# Nanobody design against a bacterial STAS domain protein

Target, a bacterial STAS domain protein: MLSPKVELRTEQGILYAEFWDCLRLDPAPVKDLLSKYKTAAAEGSRPDLIIDFSGVTFAGSAALSGFVNLQRTCRQNGGRILLCNLEPTVSEAFRLSRLDSMFSFVADPPAAFQALDA

Starting nanobody, numbered sequentially along the chain: QVQLVESGGGLVQAGGSLRLSCAASGYTSSIYISGWFRQAPGKEREGVAAMSLSSGETLYADSVKGRFTISRDKGKNTVYLQMDSLKPEDTATYYCAAYSKRPGERTKHHWGQGTQVTVSS

Here is the predicted structure of the unmutated complex.
Amino acid sequence: MLSPKVELRTEQGILYAEFWDCLRLDPAPVKDLLSKYKTAAAEGSRPDLIIDFSGVTFAGSAALSGFVNLQRTCRQNGGRILLCNLEPTVSEAFRLSRLDSMFSFVADPPAAFQALDA
Amino acid sequence: QVQLVESGGGLVQAGGSLRLSCAASGYTSSIYISGWFRQAPGKEREGVAAMSLSSGETLYADSVKGRFTISRDKGKNTVYLQMDSLKPEDTATYYCAAYSKRPGERTKHHWGQGTQVTVSS
Repeated sequence: MLSPKVELRTEQGILYAEFWDCLRLDPAPVKDLLSKYKTAAAEGSRPDLIIDFSGVTFAGSAALSGFVNLQRTCRQNGGRILLCNLEPTVSEAFRLSRLDSMFSFVADPPAAFQALDA
Repeated sequence: QVQLVESGGGLVQAGGSLRLSCAASGYTSSIYISGWFRQAPGKEREGVAAMSLSSGETLYADSVKGRFTISRDKGKNTVYLQMDSLKPEDTATYYCAAYSKRPGERTKHHWGQGTQVTVSS
């Protein structure tokens, strides 16, 4: 049984994602997030996305390509992605993969909502 | 709601062993991952080991793999870190951490106050 470990919901009018029980962030939850995001955008949701990394303990390099795809899809819809609550080792994974300049990182959800004019 | 208390830290010579304990209390039924982080002076905090409490799956930082083992007392809300073959570079404050979540609510991250591990050469 496929059991995606990601939740996508709307908070304050903005799409908000969290990963569940992701010891190492693998490609499958990120692929599932992309699918959920596409559905929400097609149904008329505001195209911006906040991704809360609370609960992500380690980052697997294999999952990083999924975030690139998510970023491209989000930009095609005219939206922004903000990443927040990253542990240093997870932030380092983005930096070592030279992907840190592709994404916007903020400290926490209040900062993310503020950056999106909330 | 959730409180985490570490114990078992101390001074040990290189090659030695220590066992850290993390007792959780409060509303512990929503905890889904427990783990250990460490921070040495002047360095960023780093993840050491983690365990899914639903599946029992474990994961380790490369620097401790094969030397450290995370485990739990299934009957109690206690998670352990067995540290063998300790090296001076393992010297740090070790923090117990837990992640709790209910559907539709944000994940909460809980930290203990830390326990010092010092490995002398």

All structures and outcomes here are computed predictions, and none has been tested experimentally.

## CDR2 and the target's Leu23

Round 1 makes the substitutions L59Y and H109D, and predicted binding is improved. In CDR2, Tyr59 lies against the target's Leu23, Arg24 and Phe58, as leucine did, and its broad ring may cover them better. Binder position 109 makes no lasting contact before or after, while framework Phe37 newly reaches the target's Thr57. The pair does not show which substitution helps, and both enter the working design.

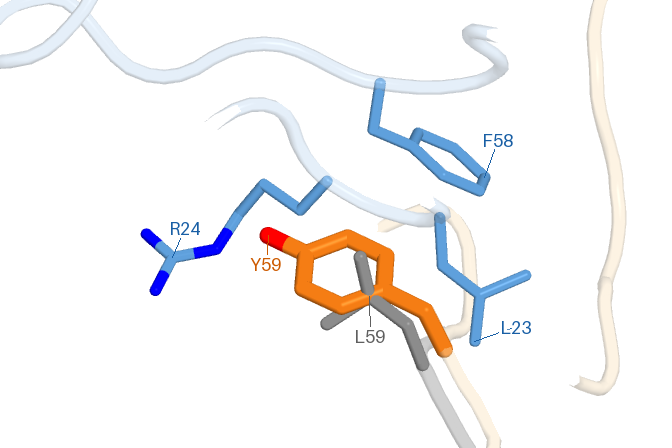
L59Y beside the target's Leu23, Arg24 and Phe58, with the old side chain gray, the new one orange and target residues blue. Throughout, dashed lines are the polar contacts of just the one model drawn; the discussion ignores those that don't recur across predictions.

## CDR3 and the target's Glu11

Round 2 combines I33Y with R106Y, for a large predicted loss. In the working design, CDR1's Ile33 touches the target's Asp21 and Leu23, while CDR3's Arg106 forms a salt bridge with the target's Glu11 and rests against its Tyr16 and Pro109. The variant cannot be placed reliably on the target. Crowding at 33 or the missing charge at 106 could be responsible.

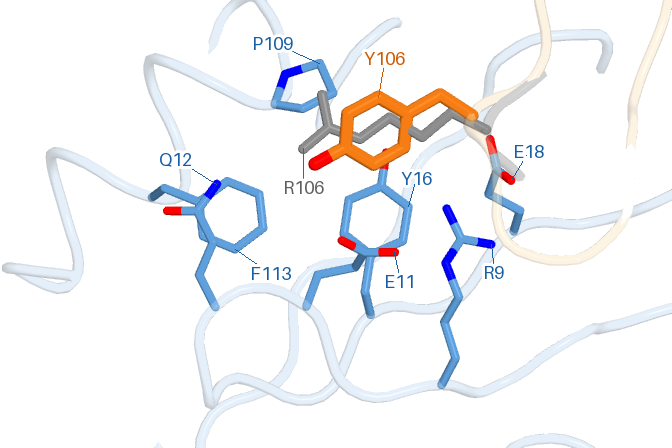
R106Y with the target's Arg9, Glu11, Tyr16 and Pro109.

In round 3, A50L and R106V are predicted to diminish binding sharply. The binder's Ala50 sits against the target's Thr57, where leucine may be too large, and valine at 106 has neither the reach nor the charge to pair with the target's Glu11. With no dependable model of the complex, both explanations are tentative.

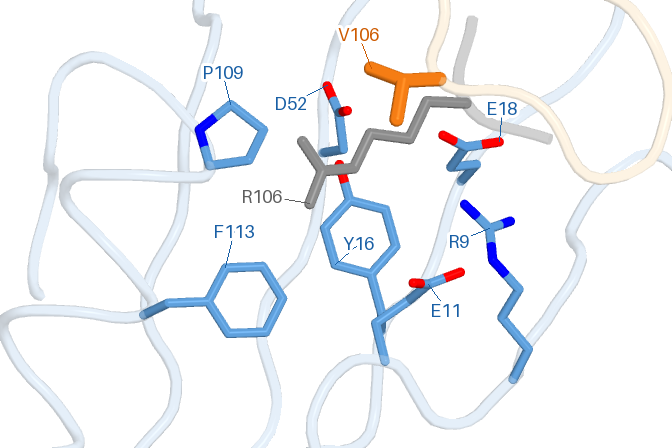
R106V with the target's Arg9, Glu11, Tyr16 and Pro109.

Round 4 pairs Y59R with R106N, and the variant is predicted to bind much worse. Its position on the target is uncertain. Arginine at 59 would replace a ring with a positive charge near the target's Arg24, and neutral asparagine at 106 cannot form the salt bridge.

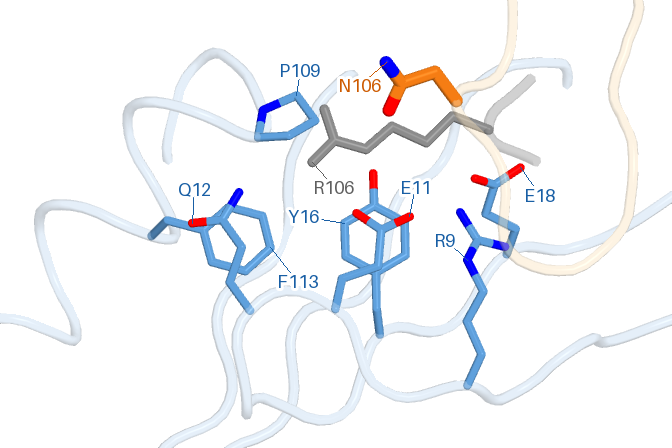
R106N, laid onto the earlier design's pose, with the target's Arg9, Glu11, Tyr16 and Pro109.

With R102H and R106K in round 5, predicted binding is reduced. CDR3 position 102 has no persistent contact as either residue. Lys106 keeps the positive charge but loses the Glu11 salt bridge, and only grazes the target's Arg9, Tyr16, Glu18, Asp52 and Pro109. Arginine's longer reach and flat guanidinium group may therefore matter, even with the like-charged Arg9 nearby, although each replacement has come with a second substitution. The working design remains that of round 1.

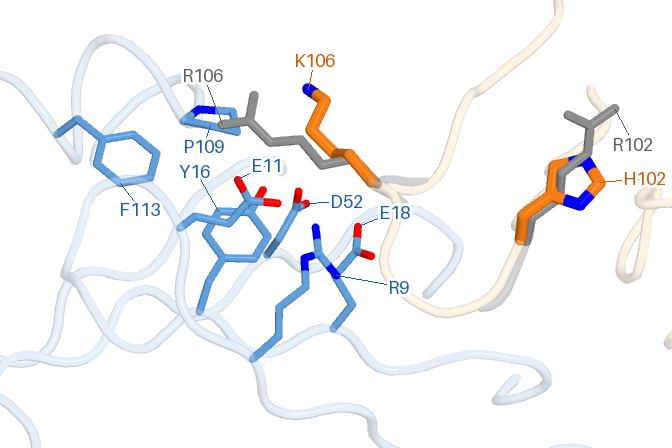
R106K and R102H, with the target's Arg9, Glu11, Tyr16 and Glu18.

## The CDRs around the target's Asp21 and Gly55

Round 6 introduces T58L and Y59R, which are predicted to destabilize the complex severely. The binder's Thr58 only skims the target's Leu23, whereas Tyr59 covers Leu23, Arg24 and Phe58. No reliable pose emerges. Both variants with Arg59 fare badly, which is consistent with repulsion from the target's Arg24 but does not isolate it.

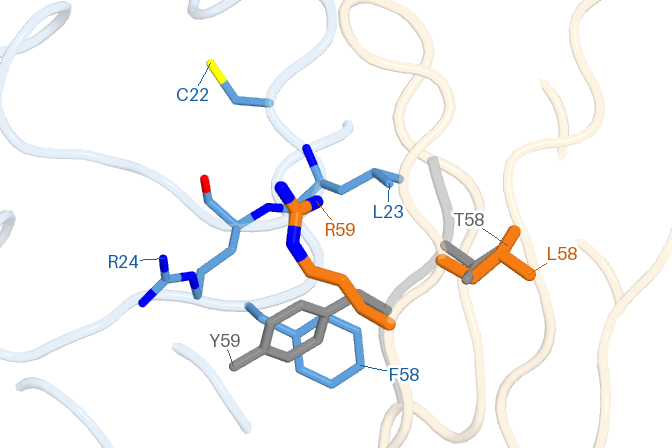
Y59R and T58L, laid onto the earlier design's pose, with the target's Leu23, Arg24 and Phe58.

Round 7 tests T58S alone and gives a predicted gain. Serine lacks threonine's methyl group but makes the same faint contact with the target's Leu23, so the contacts do not explain the result. Ser58 joins the working design.

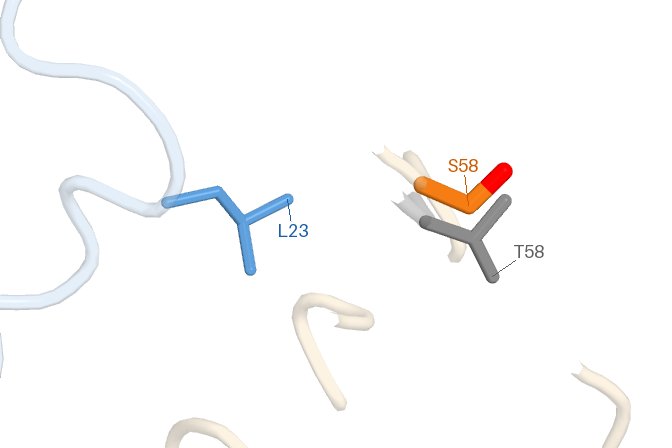
T58S near the target's Leu23.

In round 8, S52D and Y99W greatly reduce predicted binding. CDR2's Ser52 hydrogen bonds to the target's Asp21 and touches Leu23, and CDR3's Tyr99 lies against the target's Gly55. Aspartate would bring two negative charges together, and tryptophan may be too bulky so close to the target's backbone. The modelled pose is too uncertain to separate these effects.

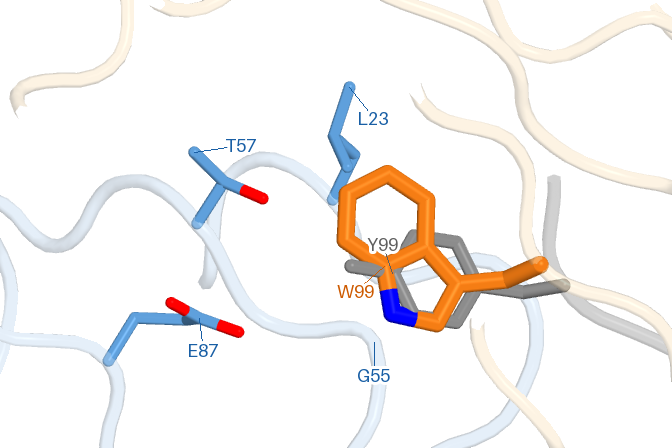
Y99W with the target's Leu23, Gly55, Thr57 and Glu87.

Round 9 makes Y59F and T107R, and the predicted loss is large. Phe59 keeps tyrosine's neighbors despite lacking the hydroxyl. In CDR3, Arg107 retains the backbone hydrogen bond to the target's Glu18 but loses the one made by threonine's side chain, bonding instead to the backbone of the target's Ser54.

Elsewhere, the binder's Tyr32 leaves the target's Trp20 and Asp21, and Ile33 also leaves Asp21. New contacts, including binder Ser34 with target Leu23, apparently do not compensate. The long arginine may shift the binder, though an effect of Phe59 cannot be excluded.

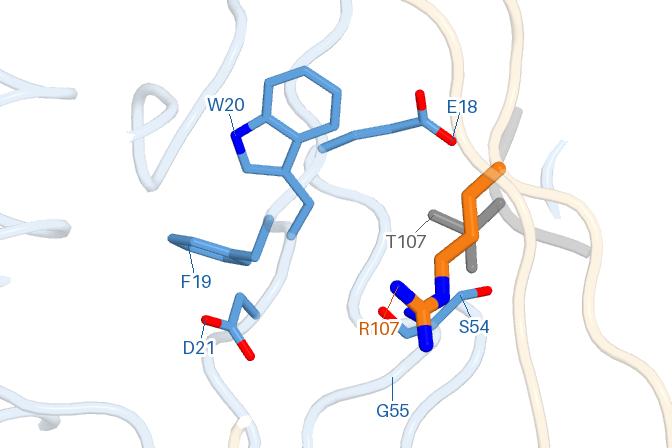
T107R with the target's Glu18, Trp20, Asp21 and Ser54.

Round 10, with Y32L and P103Y, is predicted to bind far worse. CDR1's Tyr32 normally rests on the target's Trp20 and Asp21, while CDR3's Pro103 just brushes the target's Glu7. The variant has no well-defined placement. Losing the aromatic contact could account for this, as could losing proline's restraint on the loop.

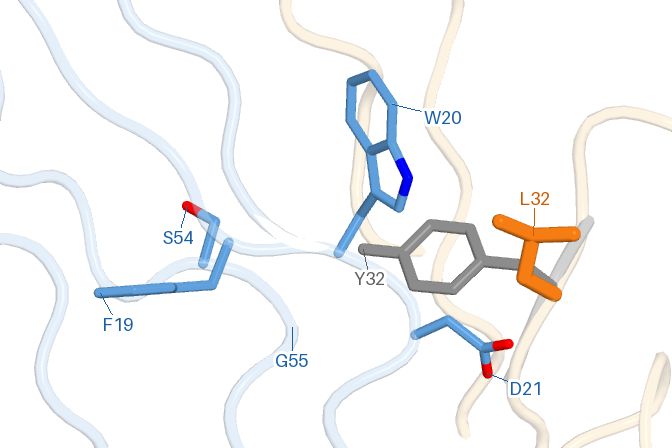
Y32L, laid onto the earlier design's pose, with the target's Trp20 and Asp21.

## The hydrophobic patch at the target's Leu23 and Phe58

Round 11 brings together I33A and A50V, which are predicted to boost binding. Ala33 gives up isoleucine's contact with the target's Asp21 but still touches Leu23. Where Ala50 met only the target's Thr57, Val50 also reaches Leu23 and Phe58, and framework Ala61 now meets Phe58 too. Trimming one side chain while enlarging another plausibly gives a closer hydrophobic fit. Both substitutions are carried forward.

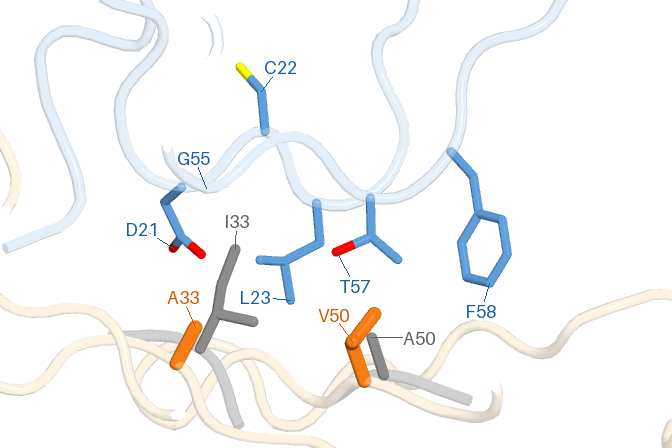
A50V and I33A with the target's Asp21, Leu23, Thr57 and Phe58.

Round 12 restores two starting residues through V50A and Y59L, and predicted binding is strongly reduced. Ala50 touches the target's Leu23 but loses Thr57 and Phe58. Leu59 keeps the same partners as tyrosine, yet the binder's Ala33 slips away from Leu23. The smaller side chains probably leave the patch underfilled.

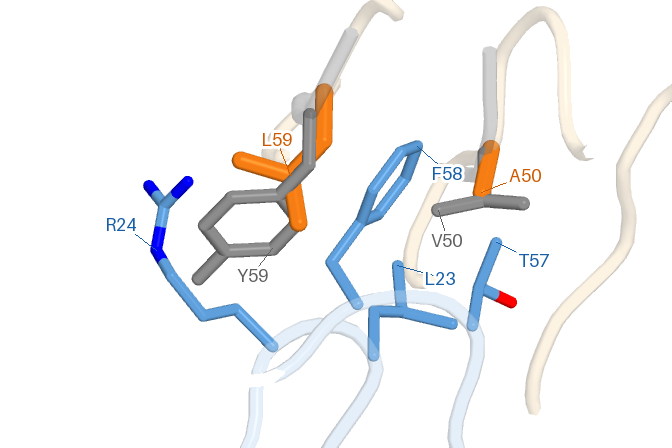
Y59L and V50A with the target's Leu23, Arg24, Thr57 and Phe58.

## CDR3 near the target's Glu7

After E105S in round 13, predicted binding is essentially unchanged. Glutamate and serine both make only glancing contact with the target's Glu7, Arg9 and Glu18, suggesting that this charge contributes little. The working design keeps Glu105.

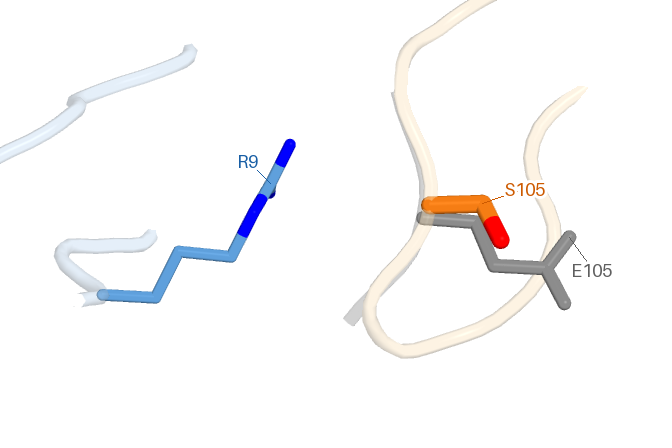
E105S near the target's Arg9.

Round 14 tries G104K, with no clear predicted gain or loss. The binder's Gly104 makes a backbone hydrogen bond to the target's Glu7, whereas lysine only brushes Glu7 and Arg9. That bond appears dispensable here, and the added charge finds no salt bridge. Gly104 stays.

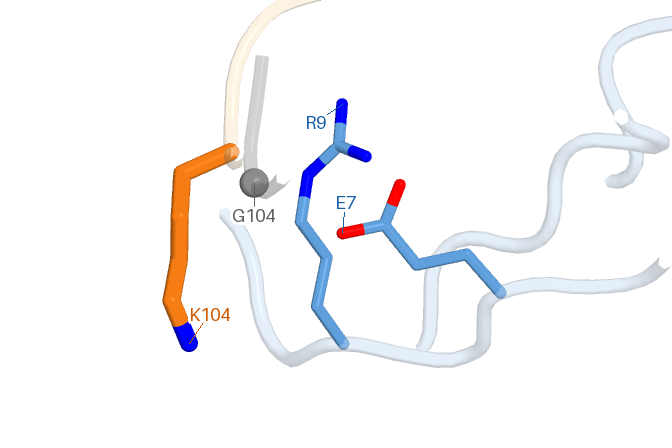
G104K near the target's Glu7 and Arg9.

## CDR2 along the target's Asp21 to Arg24

Round 15 makes Y59L alone, which is predicted to diminish binding. Leucine still meets the target's Leu23, Arg24 and Phe58, but the binder's Ala33 again loses Leu23. This isolates a preference for tyrosine, whose ring may help seat the neighboring residues. The loss is smaller than in round 12, implying that Val50 also contributes.

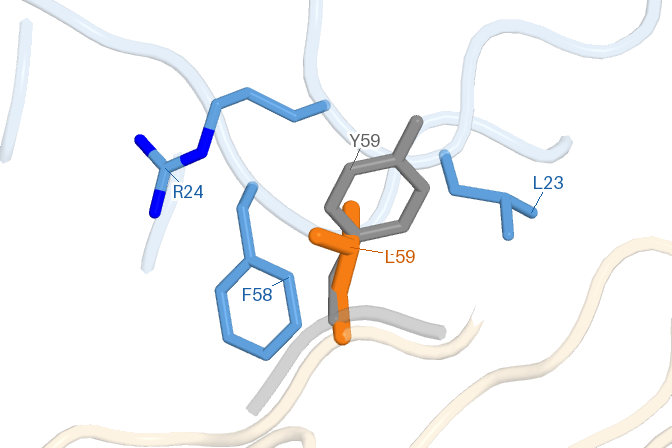
Y59L with the target's Leu23, Arg24 and Phe58.

In round 16, S54F leaves predicted binding about the same. The binder's Ser54 touches the target's Leu2 and hydrogen bonds to Asp21, while phenylalanine makes only slight contact with Asp21. The position seems to tolerate both bulk and the loss of that bond. The substitution is not kept.

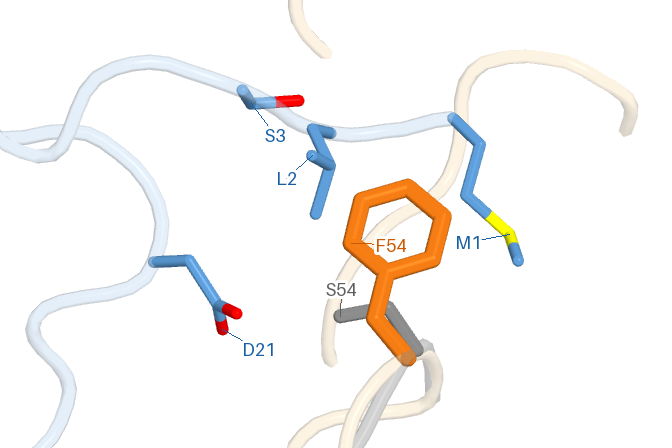
S54F with the target's Leu2 and Asp21.

Round 17 tests S52D by itself, and it is predicted to destabilize the complex greatly. Serine's hydrogen bond to the target's Asp21 gives way to a close approach of like charges, and the binder's Ser54 loses its bond to Asp21 as well. Since round 16 tolerates losing that second bond, the likelier cause is at position 52 itself. S52D could thus account for round 8, leaving the effect of Y99W unknown.

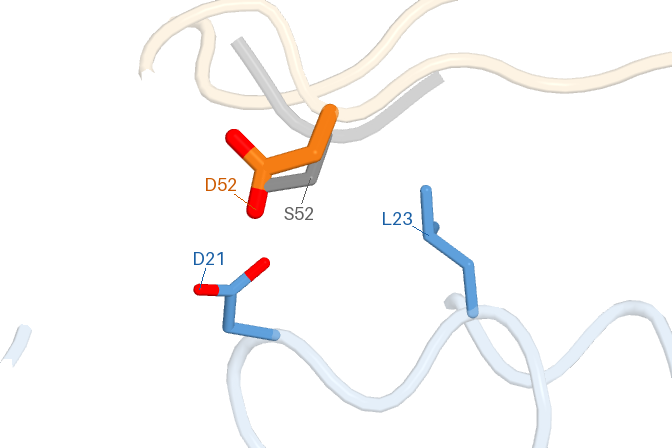
S52D with the target's Asp21 and Leu23.

## The whole interface

The best design overall comes from round 11 and carries I33A, A50V, T58S, L59Y and H109D. It has a confidently modelled interface and is predicted to bind far better than the starting nanobody.

Final sequence: QVQLVESGGGLVQAGGSLRLSCAASGYTSSIYASGWFRQAPGKEREGVAVMSLSSGESYYADSVKGRFTISRDKGKNTVYLQMDSLKPEDTATYYCAAYSKRPGERTKDHWGQGTQVTVSS

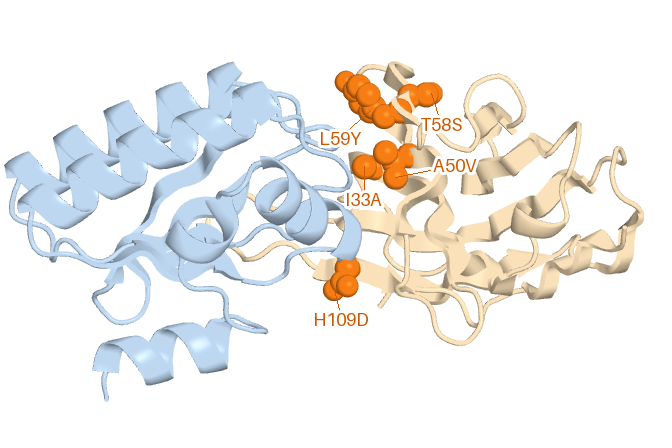
The final complex, with the target pale blue, the binder pale orange and side chains that differ from the start as orange spheres.

At the target's Leu23, Thr57 and Phe58, the predictions favor a closely fitted hydrophobic surface, with alanine at binder position 33, valine at 50 and tyrosine at 59. Serine is preferred to threonine at 58, for unclear reasons. The target's Asp21 calls for a neutral hydrogen bond donor at binder position 52, and aspartate there is the clearest thing to avoid.

Paired substitutions suggest keeping the binder's Arg106 for the target's Glu11, Thr107 for its Glu18 and Tyr32 for its Trp20. They also argue against arginine at 59 and bulky residues at 33 and 50. The binder's Lys101 forms salt bridges with the target's Glu7 and Glu18, and Arg45 with its Glu87, but neither is tested. Binder positions 54, 104 and 105 each accept the one substitution tried, with little change in predicted binding.